Student: The target is an HMA domain-containing protein from Micrococcales: MSKTEIAITGMTCGHCEMSVTNEIATLEGVESVKVDHASGTAVVTSTGVTDEQFTEAVEEAGYQAVSFAKIDA

The starting binder is this nanobody: QVQLAESGGGLVQAGGSLRLSCAASGRIDSFITMGWFRQAPGKERDFVAGIRIRSGTIYYADSVKGRFTITRDNYKNTLYLQMDSLKPEDTAVYYCKGLHYDYDSGYAYAVWGQGTLVTVSS

Predicted structure:
């Protein structure tokens, strides 16, 4: 289980948060997601999900993932 | 708290069929995704099949594609996994998972069932 903080550009409202949450939730190893548009971040706990998969999910939601930080879970 | 409960596991011979049920204690439309995972003894938990609840889009692991079918009954708040052409390699504890969205907190988190054992004999 790993915890990833994703920096995301383009989020301006709470609807952005739900869109990003919905797309990340489709990734099969995701255990939790919290998206905060004010700080421009998503914090995800997961198993076996790559940064490329996170990037694709964020792009499908309409935004851009710009960096990833791994945090102790 | 929404809870998930699996049923329908058992012993079946190779080539046989079995249908698993995952009953939710609340409405399944409160989940973003739901799906099935399995864990064979000494192995990691593997993805089997999943569904995006709102769109109805379904995904299968390559190892079960063409043999397993995910379905749902929104009236009964139940997710099903029909397993056909079973092989000994399908022997595992099968878990139901749903990613529940909590509108109050804005937090999405996984809810797991307790698991149901499927044993496929040769």
């Amino acid at each position: 289980m790993s915890k990833t903080e994703i920096a995301i550009t383009g989020m301006t409202c709470g609807h952005c948060e739900m869109s990003v949450t919905n797309e990340i939730a489709t990734l099969e190893g995701v255990e939790s997601v919290k998206v905060d548009h004010a700080s421009g971040t998503a914090v995800v706990t997961s198993t076996g999900v790559t940064d490329e998969q996170f990037t694709e999910a964020v792009e499908e939601a309409g935004y851009q993932a710009v960096s990833f930080a791994k945090i102790d879970a | 708290q929404v809870q998930l409960a699996e049923s329908g596991g058992g012993l079946v011979q190779a080539g046989g069929s079995l249908r698993l049920s995952c009953a939710a204690s609340g409405r399944i439309d409160s989940f973003i995704t739901m799906g099935w995972f399995r864990q064979a003894p000494g192995k990691e938990r593997d993805f089997v099949a999943g569904i995006r609840i709102r769109s109805g889009t379904i995904y299968y692991a390559d190892s079960v594609k063409g043999r397993f079918t995910i379905t749902r009954d929104n009236y009964k708040n139940t997710l099903y996994l029909q397993m056909d052409s079973l092989k000994p390699e399908d022997t595992a504890v099968y878990y139901c998972k749903g990613l529940h969205y909590d509108y109050d907190s804005g937090y999405a988190y996984a809810v797991w069932g307790q698991g149901t054992l499927v044993t496929v004999s040769s």

How does it sit?

Tutor: All structures and outcomes here are computed predictions, untested by experiment. Numbering runs sequentially along each chain, without an antibody scheme.

The nanobody covers a helix, a loop and a strand of the target. Its Ile32, Thr33, Arg52, Leu99, Tyr101 and Tyr103 meet the helix between target Met18 and Thr26. At the loop, framework Phe37 and Phe47 rest against target Glu28, while binder Lys97 hydrogen-bonds to the backbone. The later part of CDR3 follows the target strand from Glu31 to Lys34, pairing backbone to backbone.

Student: Is binding gained or reduced with Leu99→Phe?

Tutor: Reduced, in the prediction. Leu99 in CDR3 lies against target Ala25, and with phenylalanine the binder cannot be placed reliably. The rigid ring may fit poorly there.

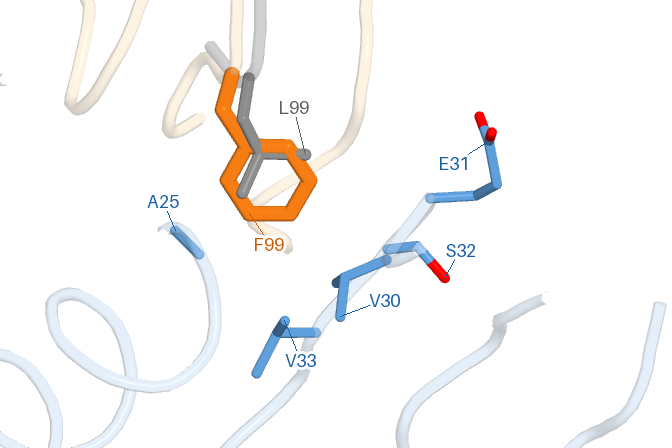
Leu99→Phe, with the old side chain gray, the new one orange, and target residues including Ala25 and Val30 blue. These views use one predicted model apiece and draw its polar contacts as dashes; the text follows the consensus of the predictions, so the two can differ.

Student: Consider Thr33→Phe. Does it raise, lower or preserve binding?

Tutor: It lowers predicted binding sharply. Thr33 in CDR1 hydrogen-bonds to the backbone of target Ala25 and touches Thr26. Phenylalanine leaves the pose uncertain, probably because it is too bulky so near the helix.

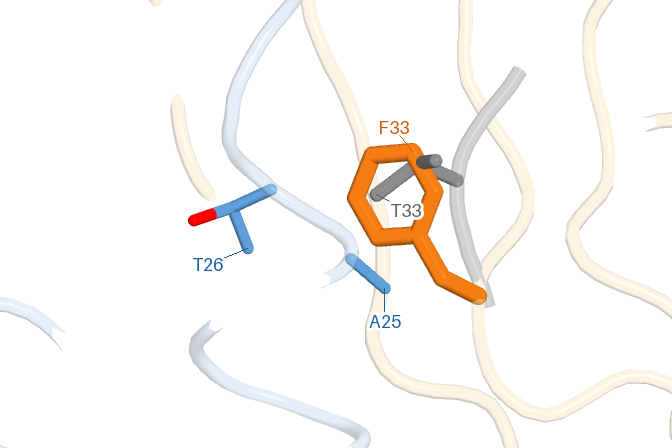
Thr33→Phe beside target Ala25 and Thr26.

Student: Should I expect Lys97→Trp to leave binding intact, or change it?

Tutor: Expect a large change for the worse. Lys97 in CDR3 donates hydrogen bonds to the backbone of target Glu28 and Val30. No dependable pose emerges with tryptophan, which presumably cannot mimic lysine's slender reach.

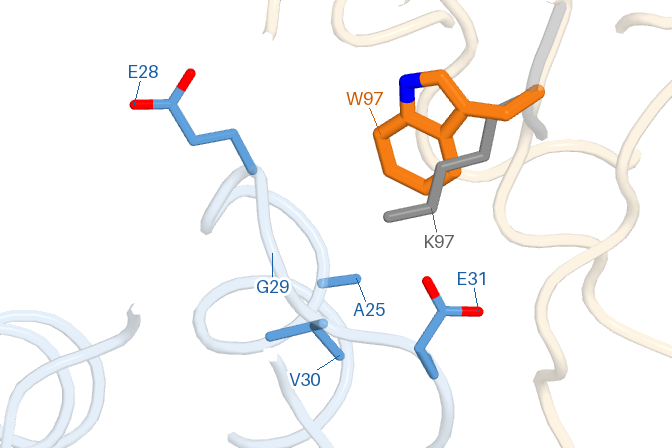
Lys97→Trp laid onto the earlier design's pose, near target Glu28, Gly29 and Val30.

Student: Is Gly106→Gln an improvement or a regression over the current lead?

Tutor: Neither; it is predicted to perform on par. This CDR3 glycine only grazes target Val33 and Lys34. Glutamine does likewise and also brushes Glu17, apparently too lightly to matter.

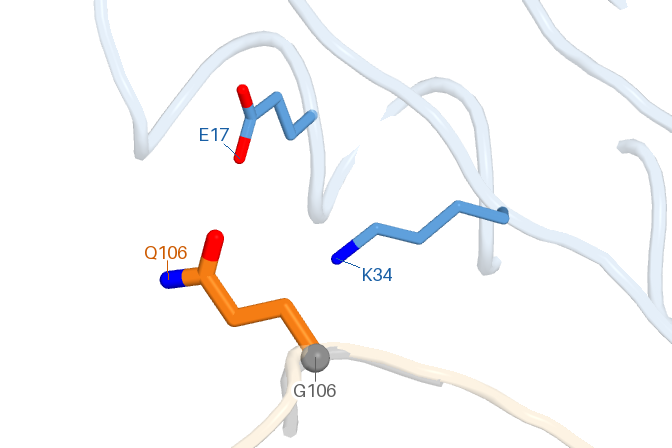
Gly106→Gln with target Glu17 and Lys34.

Student: How does binding shift, if at all, with Tyr101→Asn?

Tutor: It shifts far downward in the model. Tyr101 in CDR3 lies against Met18 and Thr21 of the target helix. Asparagine gives no trustworthy placement, suggesting that a small polar group cannot replace the broad ring.

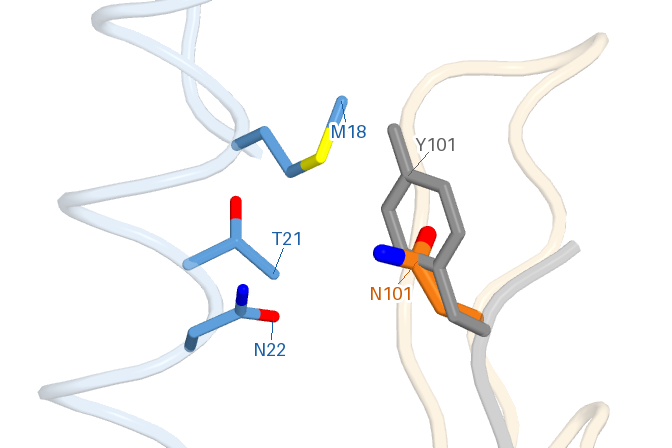
Tyr101→Asn near target Met18, Thr21 and Asn22.

Student: Do we gain or lose binding with Lys97→Tyr?

Tutor: The predicted loss is large. Without lysine's bonds to the target backbone at Glu28 and Val30, the pose is again unresolved. Both aromatics lack the flexible, positively charged tip that likely suits backbone carbonyls.

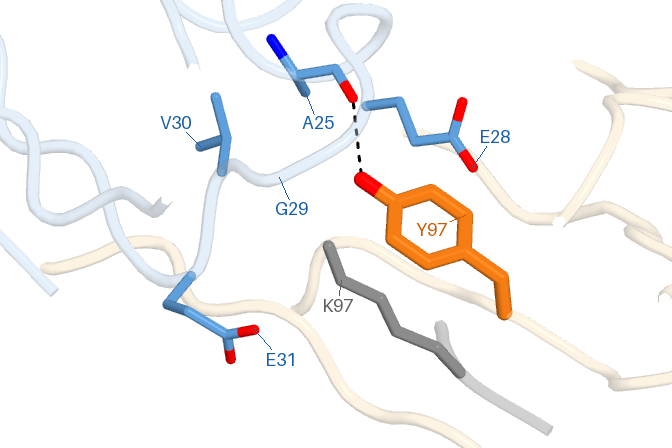
Lys97→Tyr near target Glu28, Gly29 and Val30.

Student: Take Tyr103→Arg. Is binding raised, lowered or preserved?

Tutor: Preserved, as modelled. Tyr103 in CDR3 touches target Met18, whereas arginine finds no lasting partner, and binder Phe37 also loses contact with target Glu28. This tyrosine seems dispensable, but the starting design remains the current lead.

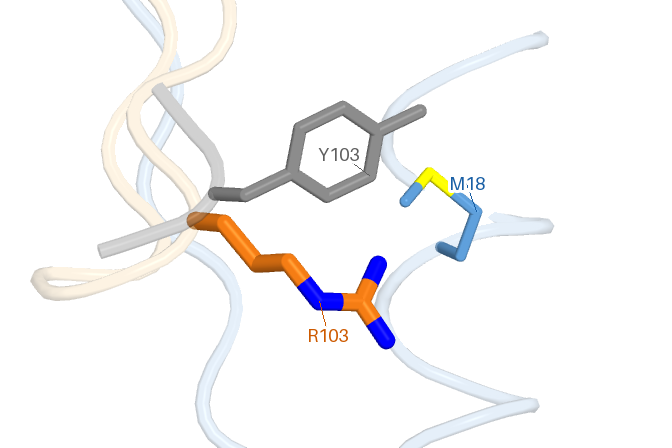
Tyr103→Arg beside target Met18.

Student: Would Tyr101→His leave binding intact, or change it?

Tutor: Change it, much for the worse, by prediction. Tyrosine's packing against target Met18 and Thr21 gives way to an uncertain pose. Histidine is aromatic too, but perhaps too small or polar for that patch.

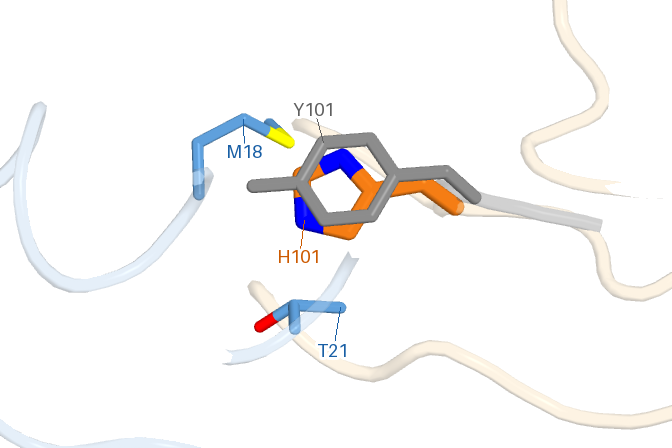
Tyr101→His with target Met18 and Thr21.

Student: For binding, is Leu99→Met an improvement or a regression?

Tutor: A large predicted improvement, and it becomes the current lead. Methionine keeps the contact with target Ala25 and also reaches Val30, although binder Thr33 loses its hydrogen bond to target Ala25. A flexible, unbranched chain plausibly fits where leucine falls short and phenylalanine is awkward.

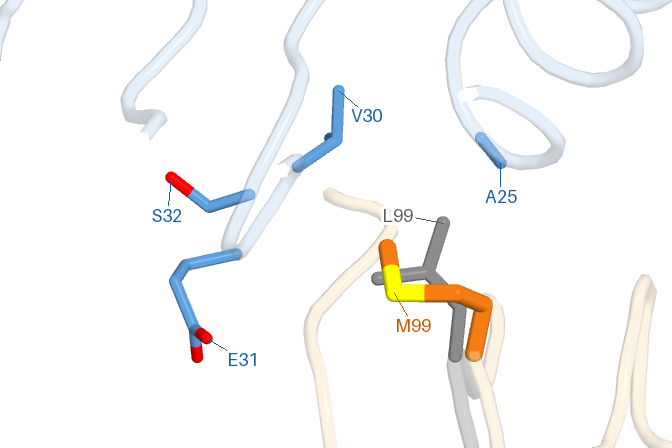
Leu99→Met among target Ala25, Val30, Glu31 and Ser32.

Student: Can you tell me whether binding shifts with Arg54→Asn?

Tutor: Computed binding stays about level, so the mutation is not kept. Arg54 in CDR2 merely skims target Asn22, and asparagine makes no persistent contact. Binder Trp112 stops packing against target Glu31, at no evident cost.

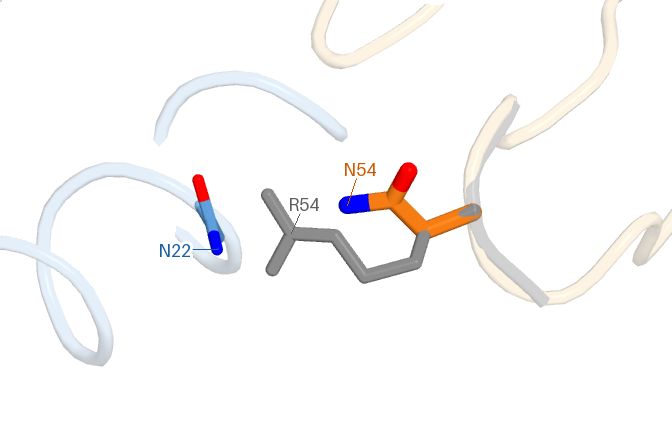
Arg54→Asn near target Asn22.

Student: Is binding gained or reduced with Arg52→Glu?

Tutor: Reduced, the model predicts. Arg52 in CDR2 forms a salt bridge with target Glu23 and leans on Thr26. Glutamate keeps the Thr26 contact but loses the bridge, and the like charges probably repel.

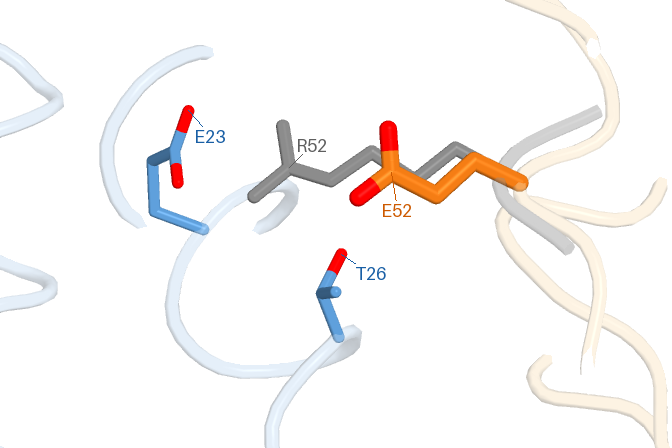
Arg52→Glu with target Glu23 and Thr26.

Student: Consider Thr33→Val. Does it raise, lower or preserve binding?

Tutor: It raises predicted binding and joins Met99 in the current lead. Threonine was resting on target Thr26, its hydrogen bond already gone. Valine only brushes target Ala25 and Thr26, while binder Tyr59 gains packing against Thr26. A similarly sized nonpolar group may let its neighbors settle better, without phenylalanine's bulk.

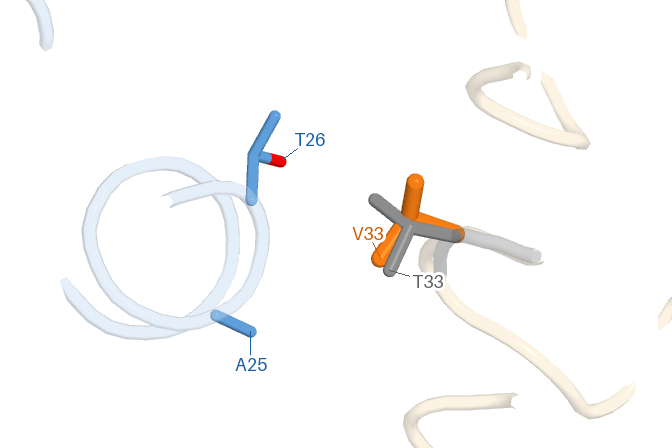
Thr33→Val beside target Ala25 and Thr26.

Student: Should I expect Ala110→Lys to leave binding intact, or change it?

Tutor: Expect it to get far worse. Ala110 in CDR3 touches target Glu31 and pairs with its backbone. Lysine retains this and adds a salt bridge to Glu31, yet binder Phe37 and Phe47 lose target Glu28, and binder Tyr59 loses target Thr26. Accommodating the long chain may tilt the nanobody, costing more than the bridge provides.

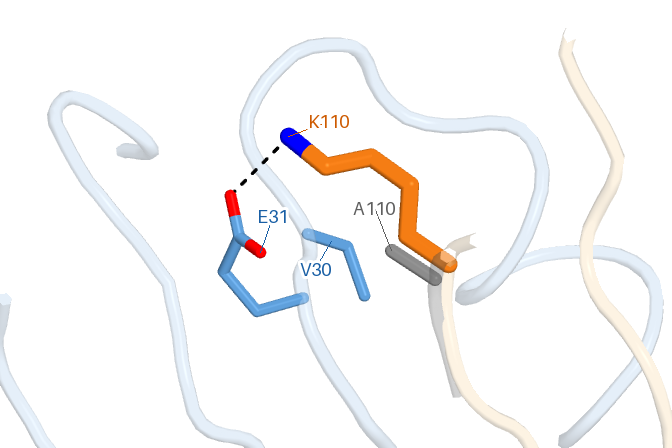
Ala110→Lys with target Val30 and Glu31.

Student: Is Tyr107→Ile an improvement or a regression over the current lead?

Tutor: An improvement in predicted binding, carried forward with Val33 and Met99. By now this CDR3 tyrosine packs only against target Lys34, as does isoleucine, so the contacts do not explain the gain.

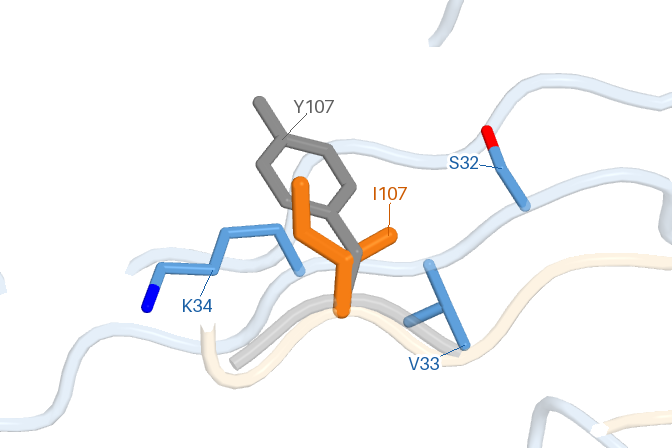
Tyr107→Ile alongside target Ser32, Val33 and Lys34.

Student: Which way, if any, does binding shift with Ile32→His?

Tutor: Steeply downward, in the prediction. Ile32 in CDR1 sits against target Asn22 and Ala25, and histidine keeps only Asn22. The polar ring seems a poor match for alanine's methyl group.

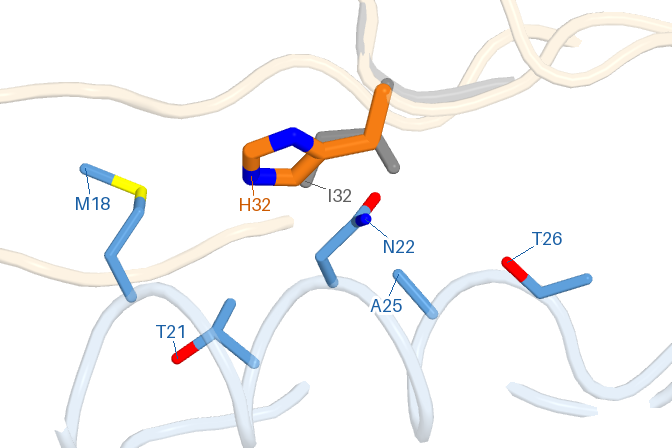
Ile32→His by the target helix, including Asn22 and Ala25.

Student: Is binding gained or reduced with the reversal Met99→Leu?

Tutor: Reduced, as computed, so methionine stays. Leucine holds target Ala25 but gives up Val30. Binder Lys97 gains a salt bridge with target Glu31, and binder Tyr109 meets target Ser32, but these apparently do not compensate.

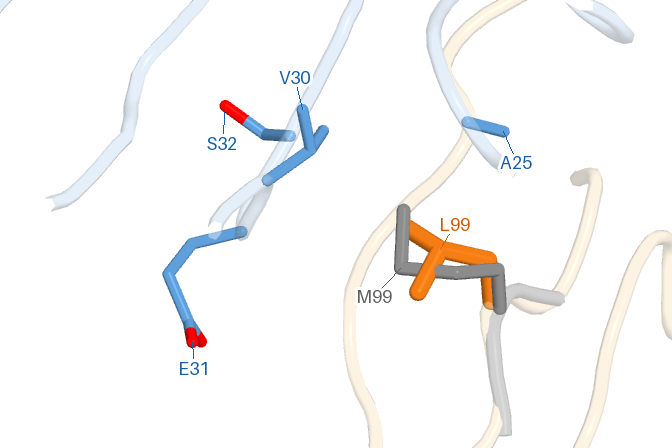
Met99→Leu among target Ala25, Val30, Glu31 and Ser32.

Student: Take Ile32→Asn. Does it raise, lower or preserve binding?

Tutor: It lowers predicted binding greatly. Asparagine trades packing against target Asn22 and Ala25 for a hydrogen bond to Asn22. Binder Val33 now presses on target Ala25, but binder Tyr59 loses target Thr26. As with histidine, polarity seems no substitute for isoleucine's hydrophobic fit.

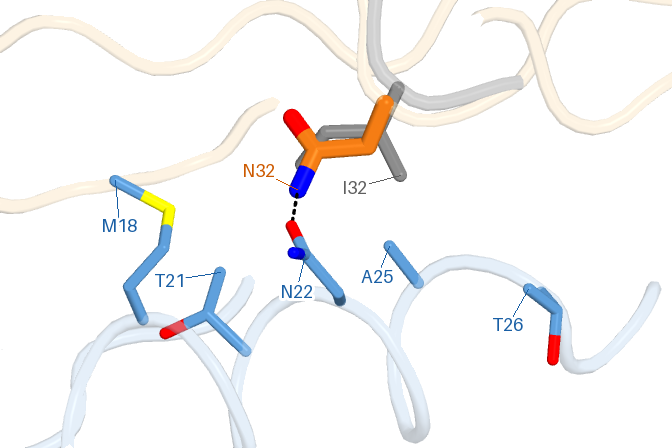
Ile32→Asn by the target helix, including Asn22, Ala25 and Thr26.

Student: Which design is best overall?

Tutor: The one combining Thr33→Val, Leu99→Met and Tyr107→Ile. It is predicted to bind far better than the start, with a confidently modelled interface.

Its sequence is: QVQLAESGGGLVQAGGSLRLSCAASGRIDSFIVMGWFRQAPGKERDFVAGIRIRSGTIYYADSVKGRFTITRDNYKNTLYLQMDSLKPEDTAVYYCKGMHYDYDSGIAYAVWGQGTLVTVSS

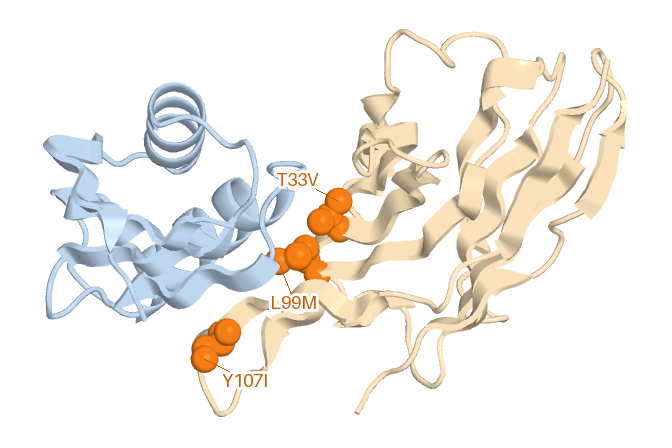
The whole final complex, with the target pale blue, the binder pale orange and side chains that differ from the start as orange spheres.

Student: So what does this target want from a binder?

Tutor: Along the target helix, the predictions favor well-fitted hydrophobic side chains: isoleucine at binder position 32, a compact valine at 33, tyrosine's broad ring at 101, and a flexible methionine at 99 spanning target Ala25 and Val30. They favor positive charge at binder Arg52, facing target Glu23, and at binder Lys97, facing the loop backbone.

Along the strand, they favor backbone pairing through binder Ala108 and Ala110, with alanine over lysine at 110 and isoleucine over tyrosine at 107. Binder Phe37, Phe47, Tyr59 and Trp112 add packing, though none is varied, while positions 54, 103 and 106 tolerate the mutations tried.

The predictions argue against aromatics at 33, 97 and 99, polar replacements at 32, smaller polar residues at 101, and negative charge at 52. They also disfavor gaining a salt bridge or hydrogen bond at the expense of the surrounding packing.